# An antibody Fv against a glycoside hydrolase family 19 domain

The surface this antibody covers is a patchwork of loops and helices, bearing aromatic rings, acidic side chains and exposed backbone. It belongs to a glycoside hydrolase family 19 catalytic domain-containing protein from Actinomycetes.

Target sequence: MKKQEAAAFLANVSHETGGLVYVVEQKTANYPTYCDWSQPYGCPAGQAAYYGRGPIQLSWNFNYKAADDALGIDLLNNPNQVQNDASVAWKTGLWYWNTQSGPGTMTGHGAMVDGAGFGQTVRSINGSLECDGKNPAQVQSRVDAYQRFSGILGVSPGGNLYC

Starting Fv: VH: EVQLVQSGAEVKKPGESLKISCKGSGYISISLLTAWVRQMPGKGLEWMGMIRPSNSETRYSPSFQGQVTISADKSITTAYLQWSSLKASDTAMYYCARVGEKGPGAFSYWGQGTLVTVSS VL: DIVMTQTPLSSPVTLGQPASISCRSSQSLWARNRPAQLSWLQQRPGQPPRLLIYKVSNLYSGVPDRFSGSGAGTDFTLKISRVEAEDVGVYYCMQFLGDTPTFGGGTKVEIK

This is the structural model for those sequences.
């Protein structure tokens, strides 16, 4: 069970970062889109400052604010720490996995512990853009990595691999 | 209880200036956006622009950019919509709305509306 | 600007029967790490709009549970399970992606 969750987490990390090659979102044209101006705290680091960083590609001013609140690290004003400080990078990745459902209905941790399956971990990270037929190739890439990592760790991948 | 109370109906002539107001009471956060929405007679809703009262950061719909001025006085929790020179086509109902504390991205609170009539 | 297209324009409904209102966006309202910012408003005759549903499916405080919202892709739906006389009015969908909200054209619900 714990090895199965580790395989699921690392598969999503690998997909988000190109195998840990790209820990910063490469499509800079997307950067201004990650400011939800309706949030009361706004985007004090700038309109284009809350782009994907770290092992889970943390994005959006509200996700940086939530991580800021939970970890006691000033990420709202200094989001580059998720890129530039390895401890911060992994703390925010694990925080998201354990506490945030994102576009999904459950956290990545909850999906694995409760037996909902790997597909729901994909949904919590990027389900709005990949699940339900929106990008089956991207979903398959995550599933392939998960099956490979499950094999390396000597655990069954379980069922419900797709969203 | 959050309430938005707008200034009273206005009857104006083309070319005149006008400033209408939207005062919040009850639970009030000056960090939350206040919007102005136009409804022409028998028509739907049109977003005109928004302001964050705490820092006066303002955004306008492209259709209304340069046509109106949105401002706020955070000390009295009041937002304003202003025209320097009214046109007959400005005849409409004008609503203010605010985003909610627990649900940003939606207008949780609405004023009662201010009817503006512009005729010669 | 994101165009929101509502259908039908008018929905005459028998009391106690269901009603269904559709809203389609000109582009996806879904984004990485974010739920869609789609809301539904009700405007009763002679009254200001009021919020019914936010973030696609969340019922706003004080709204009866006969109202529900759903959505997938660019298609969103407001349902009233059993229409009551007080439900007469115009219903608008609204998107708030980024800093430029836009409204649908409205759907009039009336009792036949």
């Amino acid at each position: 069970m714990k090895k199965q969750e580790a395989a699921a987490f690392l598969a999503n990390v690998s997909h988000e970062t190109g195998g840990l090659v790209y820990v910063v979102e490469q499509k800079t044209a997307n950067y201004p889109t990650y400011c939800d101006w309706s949030q009361p705290y706004g985007c004090p680091a700038g309109q284009a400052a809350y782009y994907g960083r770290g092992p889970i590609q943390l994005s959006w001013n509200f996700n940086y604010k939530a991580a800021d609140d939970a970890l006691g690290i000033d990420l709202l004003n200094n989001p580059n720490q998720v890129q530039n400080d390895a401890s911060v990078a992994w703390k925010t990745g694990l925080w998201y996995w354990n506490t945030q459902s994102g576009p999904g209905t459950m956290t990545g941790h909850g999906a694995m512990v409760d037996g909902a399956g790997f597909g729901q971990t994909v949904r919590s990270i990027n389900g709005s853009l990949e699940c339900d037929g929106k990008n089956p190739a991207q979903v398959q890439s995550r599933v392939d990595a998960y099956q490979r990592f499950s094999g390396i760790l000597g655990v069954s991948p379980g069922g419900n691999l797709y969203c | 209880e959050v309430q938005l109370v707008q200034s009273g109906a206005e009857v104006k002539k083309p070319g005149e200036s006008l400033k209408i107001s939207c005062k919040g009471s009850g639970y009030i956060s000056i960090s939350l956006l206040t919007a102005w929405v136009r409804q022409m007679p028998g028509k739907g809703l049109e977003w005109m622009g928004m302001i964050r009262p705490s820092n006066s950061e303002t955004r306008y719909s492209p259709s209304f950019q340069g046509q109106v001025t949105i401002s706020a006085d955070k000390s009295i929790t009041t937002a304003y919509l202003q025209w320097s020179s009214l046109k007959a086509s400005d005849t409409a109902m004008y609503y203010c709305a605010r985003v909610g504390e627990k649900g940003p991205g939606a207008f949780s609170y609405w004023g009662q509306g201010t009817l503006v009539t512009v005729s010669s | 600007d994101i165009v929101m297209t509502q259908t039908p324009l008018s929905s005459p409904v028998t009391l106690g029967q269901p009603a269904s209102i559709s809203c389609r966006s000109s582009q996806s309202l879904w984004a990485r790490n974010r739920p869609a910012q789609l809301s539904w408003l009700q405007q009763r005759p002679g009254q200001p709009p009021r919020l019914l549903i936010y973030k696609v499916s969340n019922l706003y405080s004080g709204v009866p549970d006969r109202f529900s919202g759903s959505g997938a892709g660019t298609d969103f739906t407001l349902k009233i399970s059993r229409v009551e006389a007080e439900d007469v009015g115009v219903y608008y969908c609204m998107q708030f992606l980024g800093d430029t909200p836009t409204f649908g054209g409205g759907t009039k619900v009336e009792i036949k």

Every structure and binding outcome here is computed, not measured. Binder residues are marked HC (heavy chain) or LC (light chain) and numbered sequentially along each chain; unmarked residues are the target's.

Initially, the heavy chain gathers around the loop from Trp37 to Pro40, while light-chain CDR-L1 reaches Glu16, Trp60, Ile125 and their neighbours. Each variant is built on the incumbent, the best design so far.

## LC Asn33Arg

With LC Asn33Arg, predicted binding is essentially unchanged, and the starting design stays. This CDR-L1 asparagine hydrogen-bonds to the backbone of Ser59 and Ile125. Arginine bonds to that of Ile56 and Ile125, lies against Tyr96 and forms a salt bridge with Glu16. LC Arg32 loses its own bridge to Glu16, so the gain may amount to an exchange.

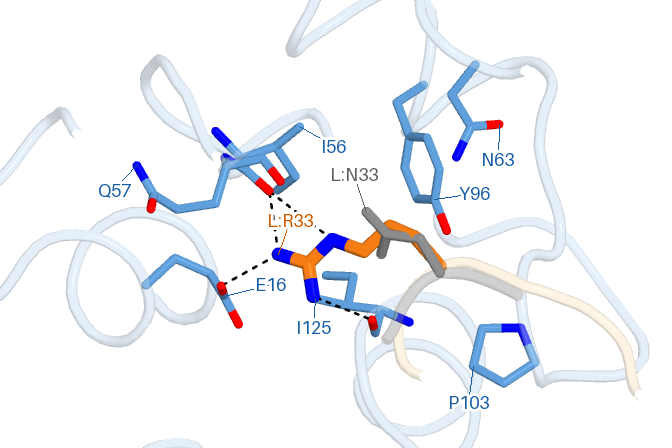
LC Asn33Arg, old side chain gray and new orange, with target residues including Glu16, Tyr96 and Ile125 in blue. Only one of the repeated predictions is pictured each time, with dashes for its possible hydrogen bonds; a bond that most other predictions lack is treated as absent in the text.

## HC Ser31Asp and LC Asn33Arg

In silico, this pair's affinity is on par with the incumbent's, and neither mutation is kept. In CDR-H1, aspartate rests against Pro40 as serine does, gaining no charged partner. The arginine again takes Glu16 from LC Arg32, and LC Ala31 loses its backbone hydrogen bond to Ser128.

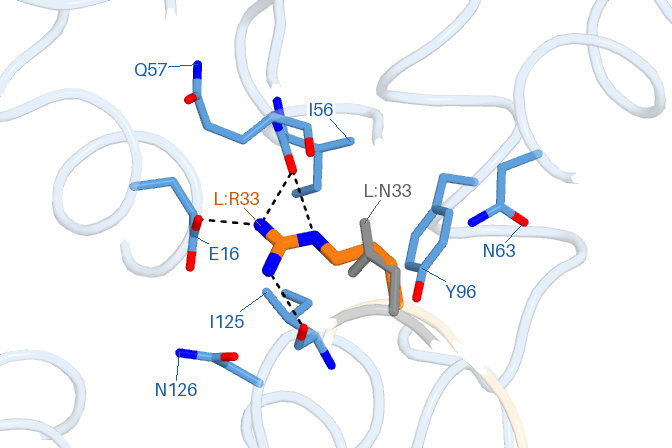
LC Asn33Arg among Glu16, Ile56, Gln57 and Ile125.

## HC Gly105Tyr, LC Pro35Leu and LC Phe96Lys

The model says these mutations weaken the interface, so they are dropped. In the incumbent, the HC Gly105 backbone bonds to Ser38, LC Phe96 leans on the same serine, and LC Pro35 grazes Gly102. Added bulk and charge near Ser38 could be disruptive, but the variant cannot be placed reliably enough to tell.

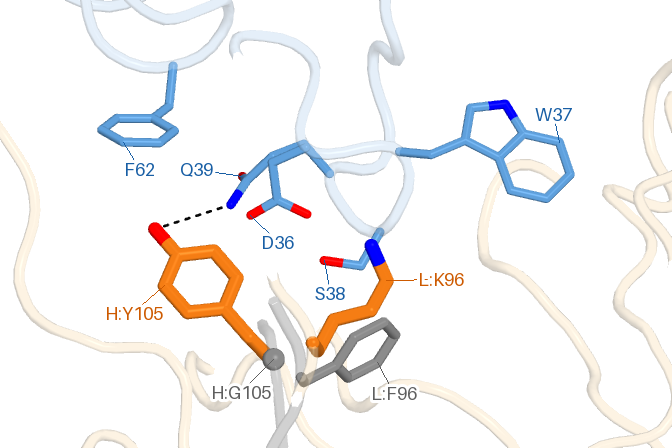
HC Gly105Tyr and LC Phe96Lys near Trp37, Ser38 and Gln39.

## HC Leu33Phe, HC Pro104His and LC Trp30Tyr

Relative to the incumbent, predicted binding deteriorates, and the set is discarded. HC Leu33 originally contacts Trp37 and Ser38, HC Pro104 meets Gln39, and LC Trp30 covers Ser128. The variant's pose is too uncertain to blame any one replacement.

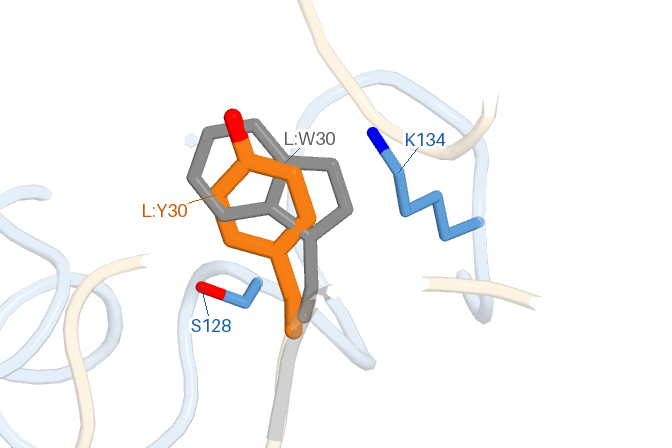
LC Trp30Tyr with Ser128 and Lys134.

## LC Asn33Tyr

Computed affinity improves with LC Asn33Tyr, making this variant the incumbent. Asparagine's side-chain bonds to the Ser59 and Ile125 backbone give way to one with the Ile56 backbone, while the ring settles against Ile56, Gln57, Tyr96 and Ile125. Its main chain bonds to Asn63 and Ile125. Tyrosine plausibly helps by adding packing without taking Glu16 from LC Arg32.

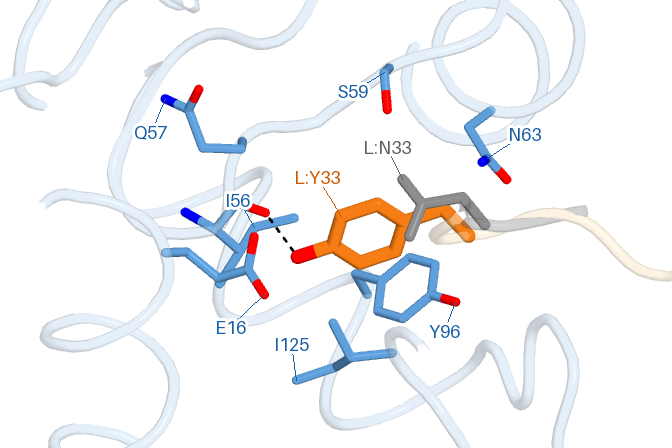
LC Asn33Tyr among Ile56, Gln57, Tyr96 and Ile125.

## HC Ser31Lys and HC Pro104Asn

The model has this pair strengthening the interface, and both are carried forward. Their own contacts do not explain why: lysine touches Pro40 less than serine does, and asparagine replaces a marginal proline contact with nothing steady. Nearby, however, the HC Gly103 backbone gains a hydrogen bond to Gln39, while HC Gly105 loses its bond to Ser38. Removing proline may let CDR-H3 rearrange, though neither mutation is tested alone.

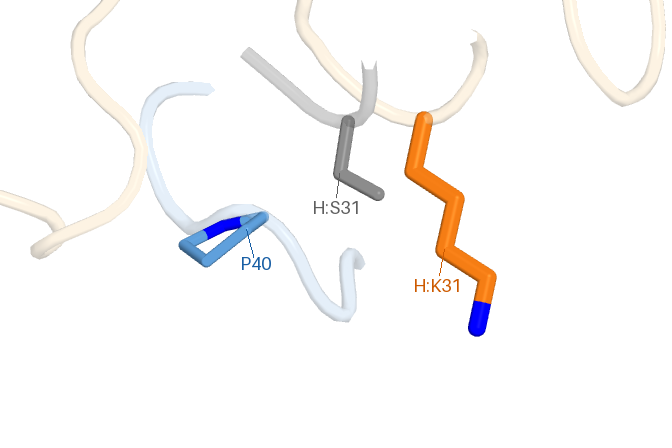
HC Ser31Lys beside Pro40.

## HC Lys31Ser, HC Leu32Gln and HC Asn104Pro

Predicted binding deteriorates with these three, and the incumbent stands. Serine and glutamine both sit more firmly on Pro40 than their predecessors, and proline meets Gln39. Yet the hydrogen bonds from HC Gly103 to Gln39 and LC Gln37 to Ser38 disappear, perhaps costing more than the packing returns.

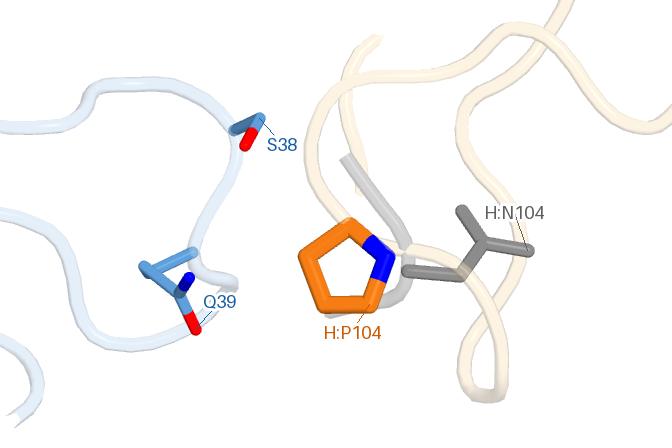
HC Asn104Pro beside Ser38 and Gln39.

## HC Asn104Pro and LC Tyr33Arg

In silico, affinity declines sharply, and the pair is rejected. Proline's contact with Gln39 again comes with loss of the HC Gly103 bond. Arginine bridges to Glu16 but gives up tyrosine's packing against Ile56 and Gln57, while LC Arg32 lets go of Ile125 and Asn126. Both parts of the interface may contribute to the fall.

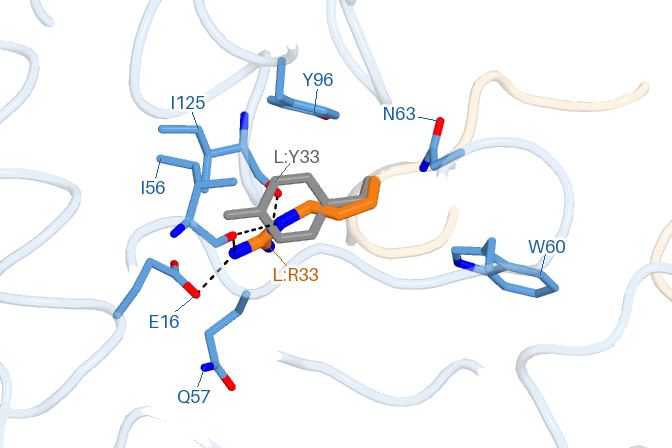
LC Tyr33Arg among Glu16, Ile56, Gln57 and Tyr96.

## LC Tyr33Arg and LC Arg34Tyr

The model says these neighbouring mutations weaken the interface, so neither is adopted. LC Arg33 trades some ring packing for Glu16, at the expense of LC Arg32. LC Tyr34 preserves contact with Trp60 and Phe62 but, being neutral, forfeits the salt bridge to Asp36.

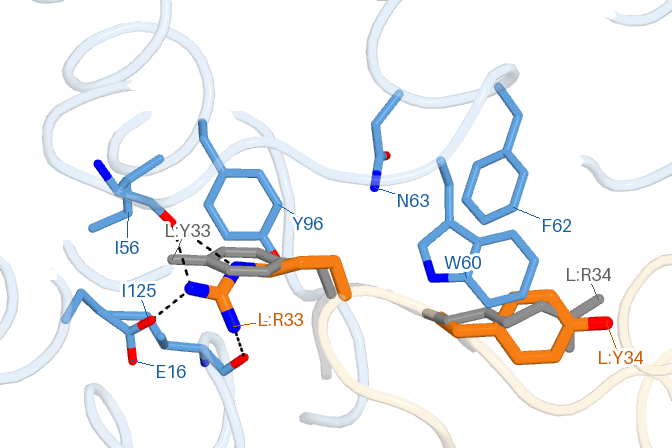
LC Tyr33Arg and LC Arg34Tyr with Glu16, Trp60, Phe62 and Tyr96.

## HC Thr58Leu, HC Val99Thr and LC Gly98Trp

Against the incumbent, computed binding worsens, and all three are set aside. The heavy-chain positions keep their contacts, faint with Trp37 and closer with Ser38, respectively. In CDR-L3, tryptophan retains glycine's backbone bond to Trp37 and adds contacts with Thr33 and Trp60. Meanwhile CDR-L1 loses contacts with Phe62, Asn63 and Pro103, suggesting that the large ring may disturb that loop.

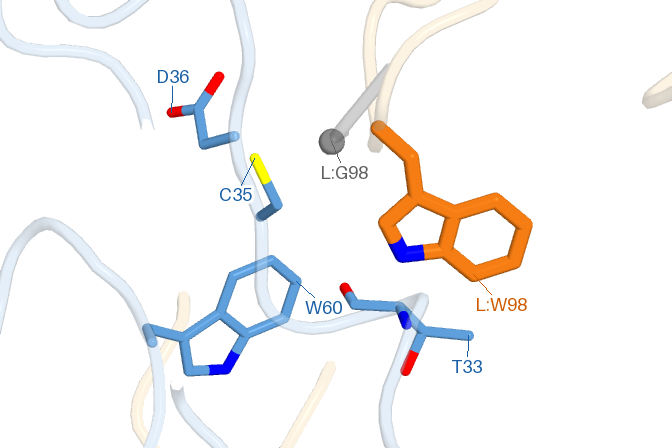
LC Gly98Trp near Thr33, Asp36 and Trp60.

## HC Arg52Lys, HC Gly105Pro and LC Leu97Ile

This variant's modelled affinity declines, leaving the incumbent in place. HC Arg52, in CDR-H2, hydrogen-bonds to the backbone of Trp37, Gln39 and Pro40, whereas lysine merely rests against Trp37. The other two positions lose only glancing contacts, although the HC Gly103 bond also goes. Losing arginine's spread of hydrogen-bond donors is a likely cause, but it is not isolated.

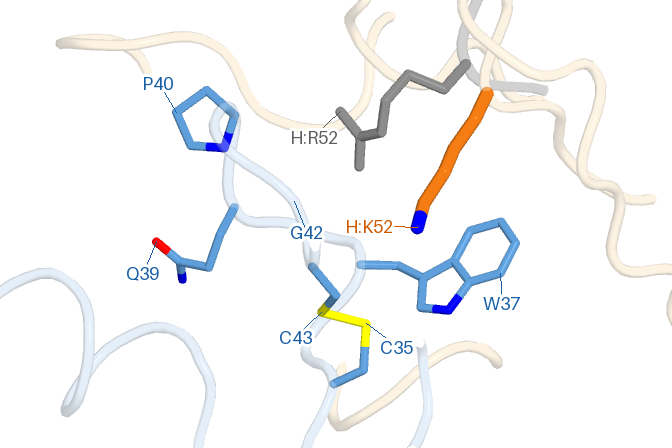
HC Arg52Lys beside Trp37, Gln39 and Pro40.

## LC Trp30Ala, LC Tyr33Arg and LC Pro35Val

The model finds the interface greatly strengthened, and this variant becomes the incumbent. Alanine keeps tryptophan's packing against Ser128 but not Pro103, which valine now contacts in place of proline's Phe62 and Gly102. Arginine again gives up some of tyrosine's packing and claims Glu16. This time the displaced LC Arg32 gains a salt bridge to Glu25 and a hydrogen bond to Tyr34. Changing the flanking residues may let each arginine engage its own glutamate; the credit belongs to the combination.

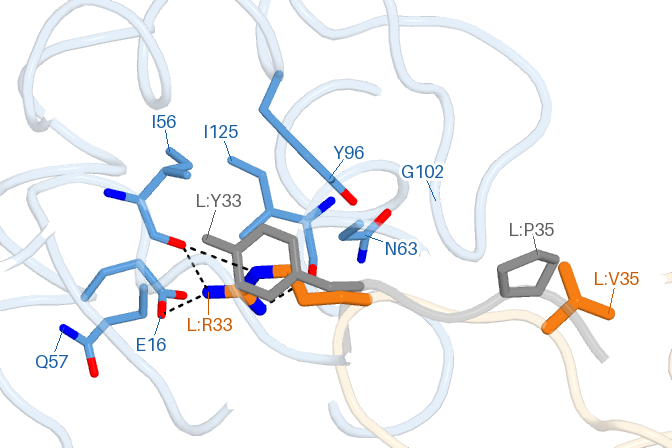
LC Tyr33Arg and LC Pro35Val with Glu16, Tyr96, Gly102 and Ile125.

## LC Arg34Tyr

Predicted binding holds about level with LC Arg34Tyr, so arginine stays. Tyrosine keeps the contacts with Trp60 and Phe62 and the backbone bond to Ser128, but loses the Asp36 salt bridge. In this setting, the charge appears dispensable.

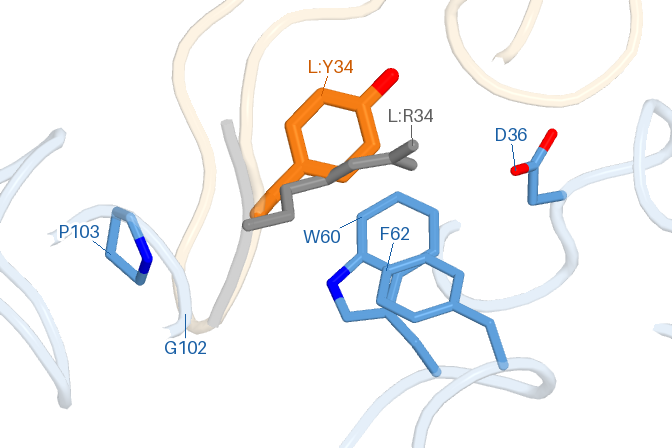
LC Arg34Tyr near Asp36, Trp60 and Phe62.

## HC Leu32Val and LC Arg32Tyr

In silico, affinity falls steeply, and the pair is discarded. Valine, like leucine, only brushes Pro40. Tyrosine reaches Glu16, Ser59 and Asn126 but surrenders arginine's Glu25 salt bridge and hydrogen bonds to Tyr34 and Ser59. LC Arg33 also loses Ile125. The light-chain mutation is therefore the likelier cause, though it is not tested alone.

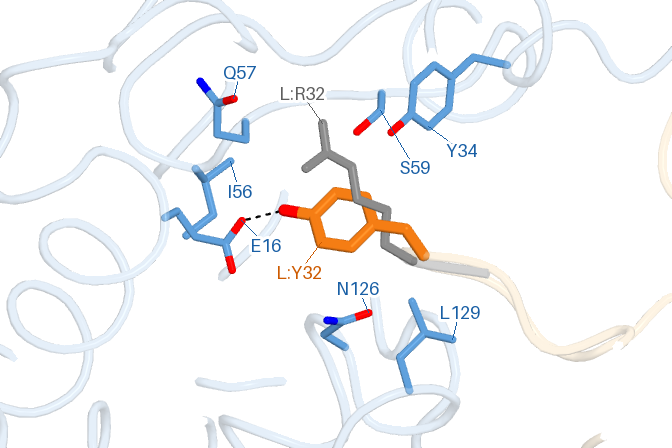
LC Arg32Tyr among Glu16, Tyr34, Ser59 and Asn126.

## The resulting design

The overall best carries HC Ser31Lys, HC Pro104Asn, LC Trp30Ala, LC Asn33Arg and LC Pro35Val. It is predicted to bind far better than the starting Fv, with a confidently modelled interface.

Final Fv: VH: EVQLVQSGAEVKKPGESLKISCKGSGYISIKLLTAWVRQMPGKGLEWMGMIRPSNSETRYSPSFQGQVTISADKSITTAYLQWSSLKASDTAMYYCARVGEKGNGAFSYWGQGTLVTVSS VL: DIVMTQTPLSSPVTLGQPASISCRSSQSLAARRRVAQLSWLQQRPGQPPRLLIYKVSNLYSGVPDRFSGSGAGTDFTLKISRVEAEDVGVYYCMQFLGDTPTFGGGTKVEIK

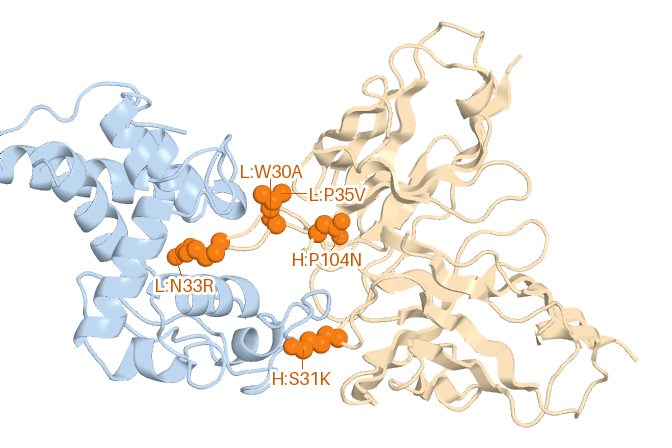
The final complex, target pale blue and binder pale orange, with side chains that differ from the start as orange spheres.

## What this target wants

The predictions favor arginines at LC positions 32 and 33, paired with Glu25 and Glu16 and flanked by LC Ala30 and LC Val35. With the original flanking residues, tyrosine fares better at LC position 33. LC position 34 accepts either arginine or tyrosine against Trp60 and Phe62.

Along the loop from Trp37 to Pro40, the favored designs pack around Trp37 and keep the hydrogen bonds from HC Arg52 and the HC Gly103 backbone, the latter gained when HC Lys31 and HC Asn104 arrive together.

On the evidence of combined mutations, the predictions discourage replacing LC Arg32, HC Arg52 or HC Gly105, restoring HC Pro104, and putting tryptophan at LC position 98. They tend not to reward new contacts that cost neighbouring residues theirs.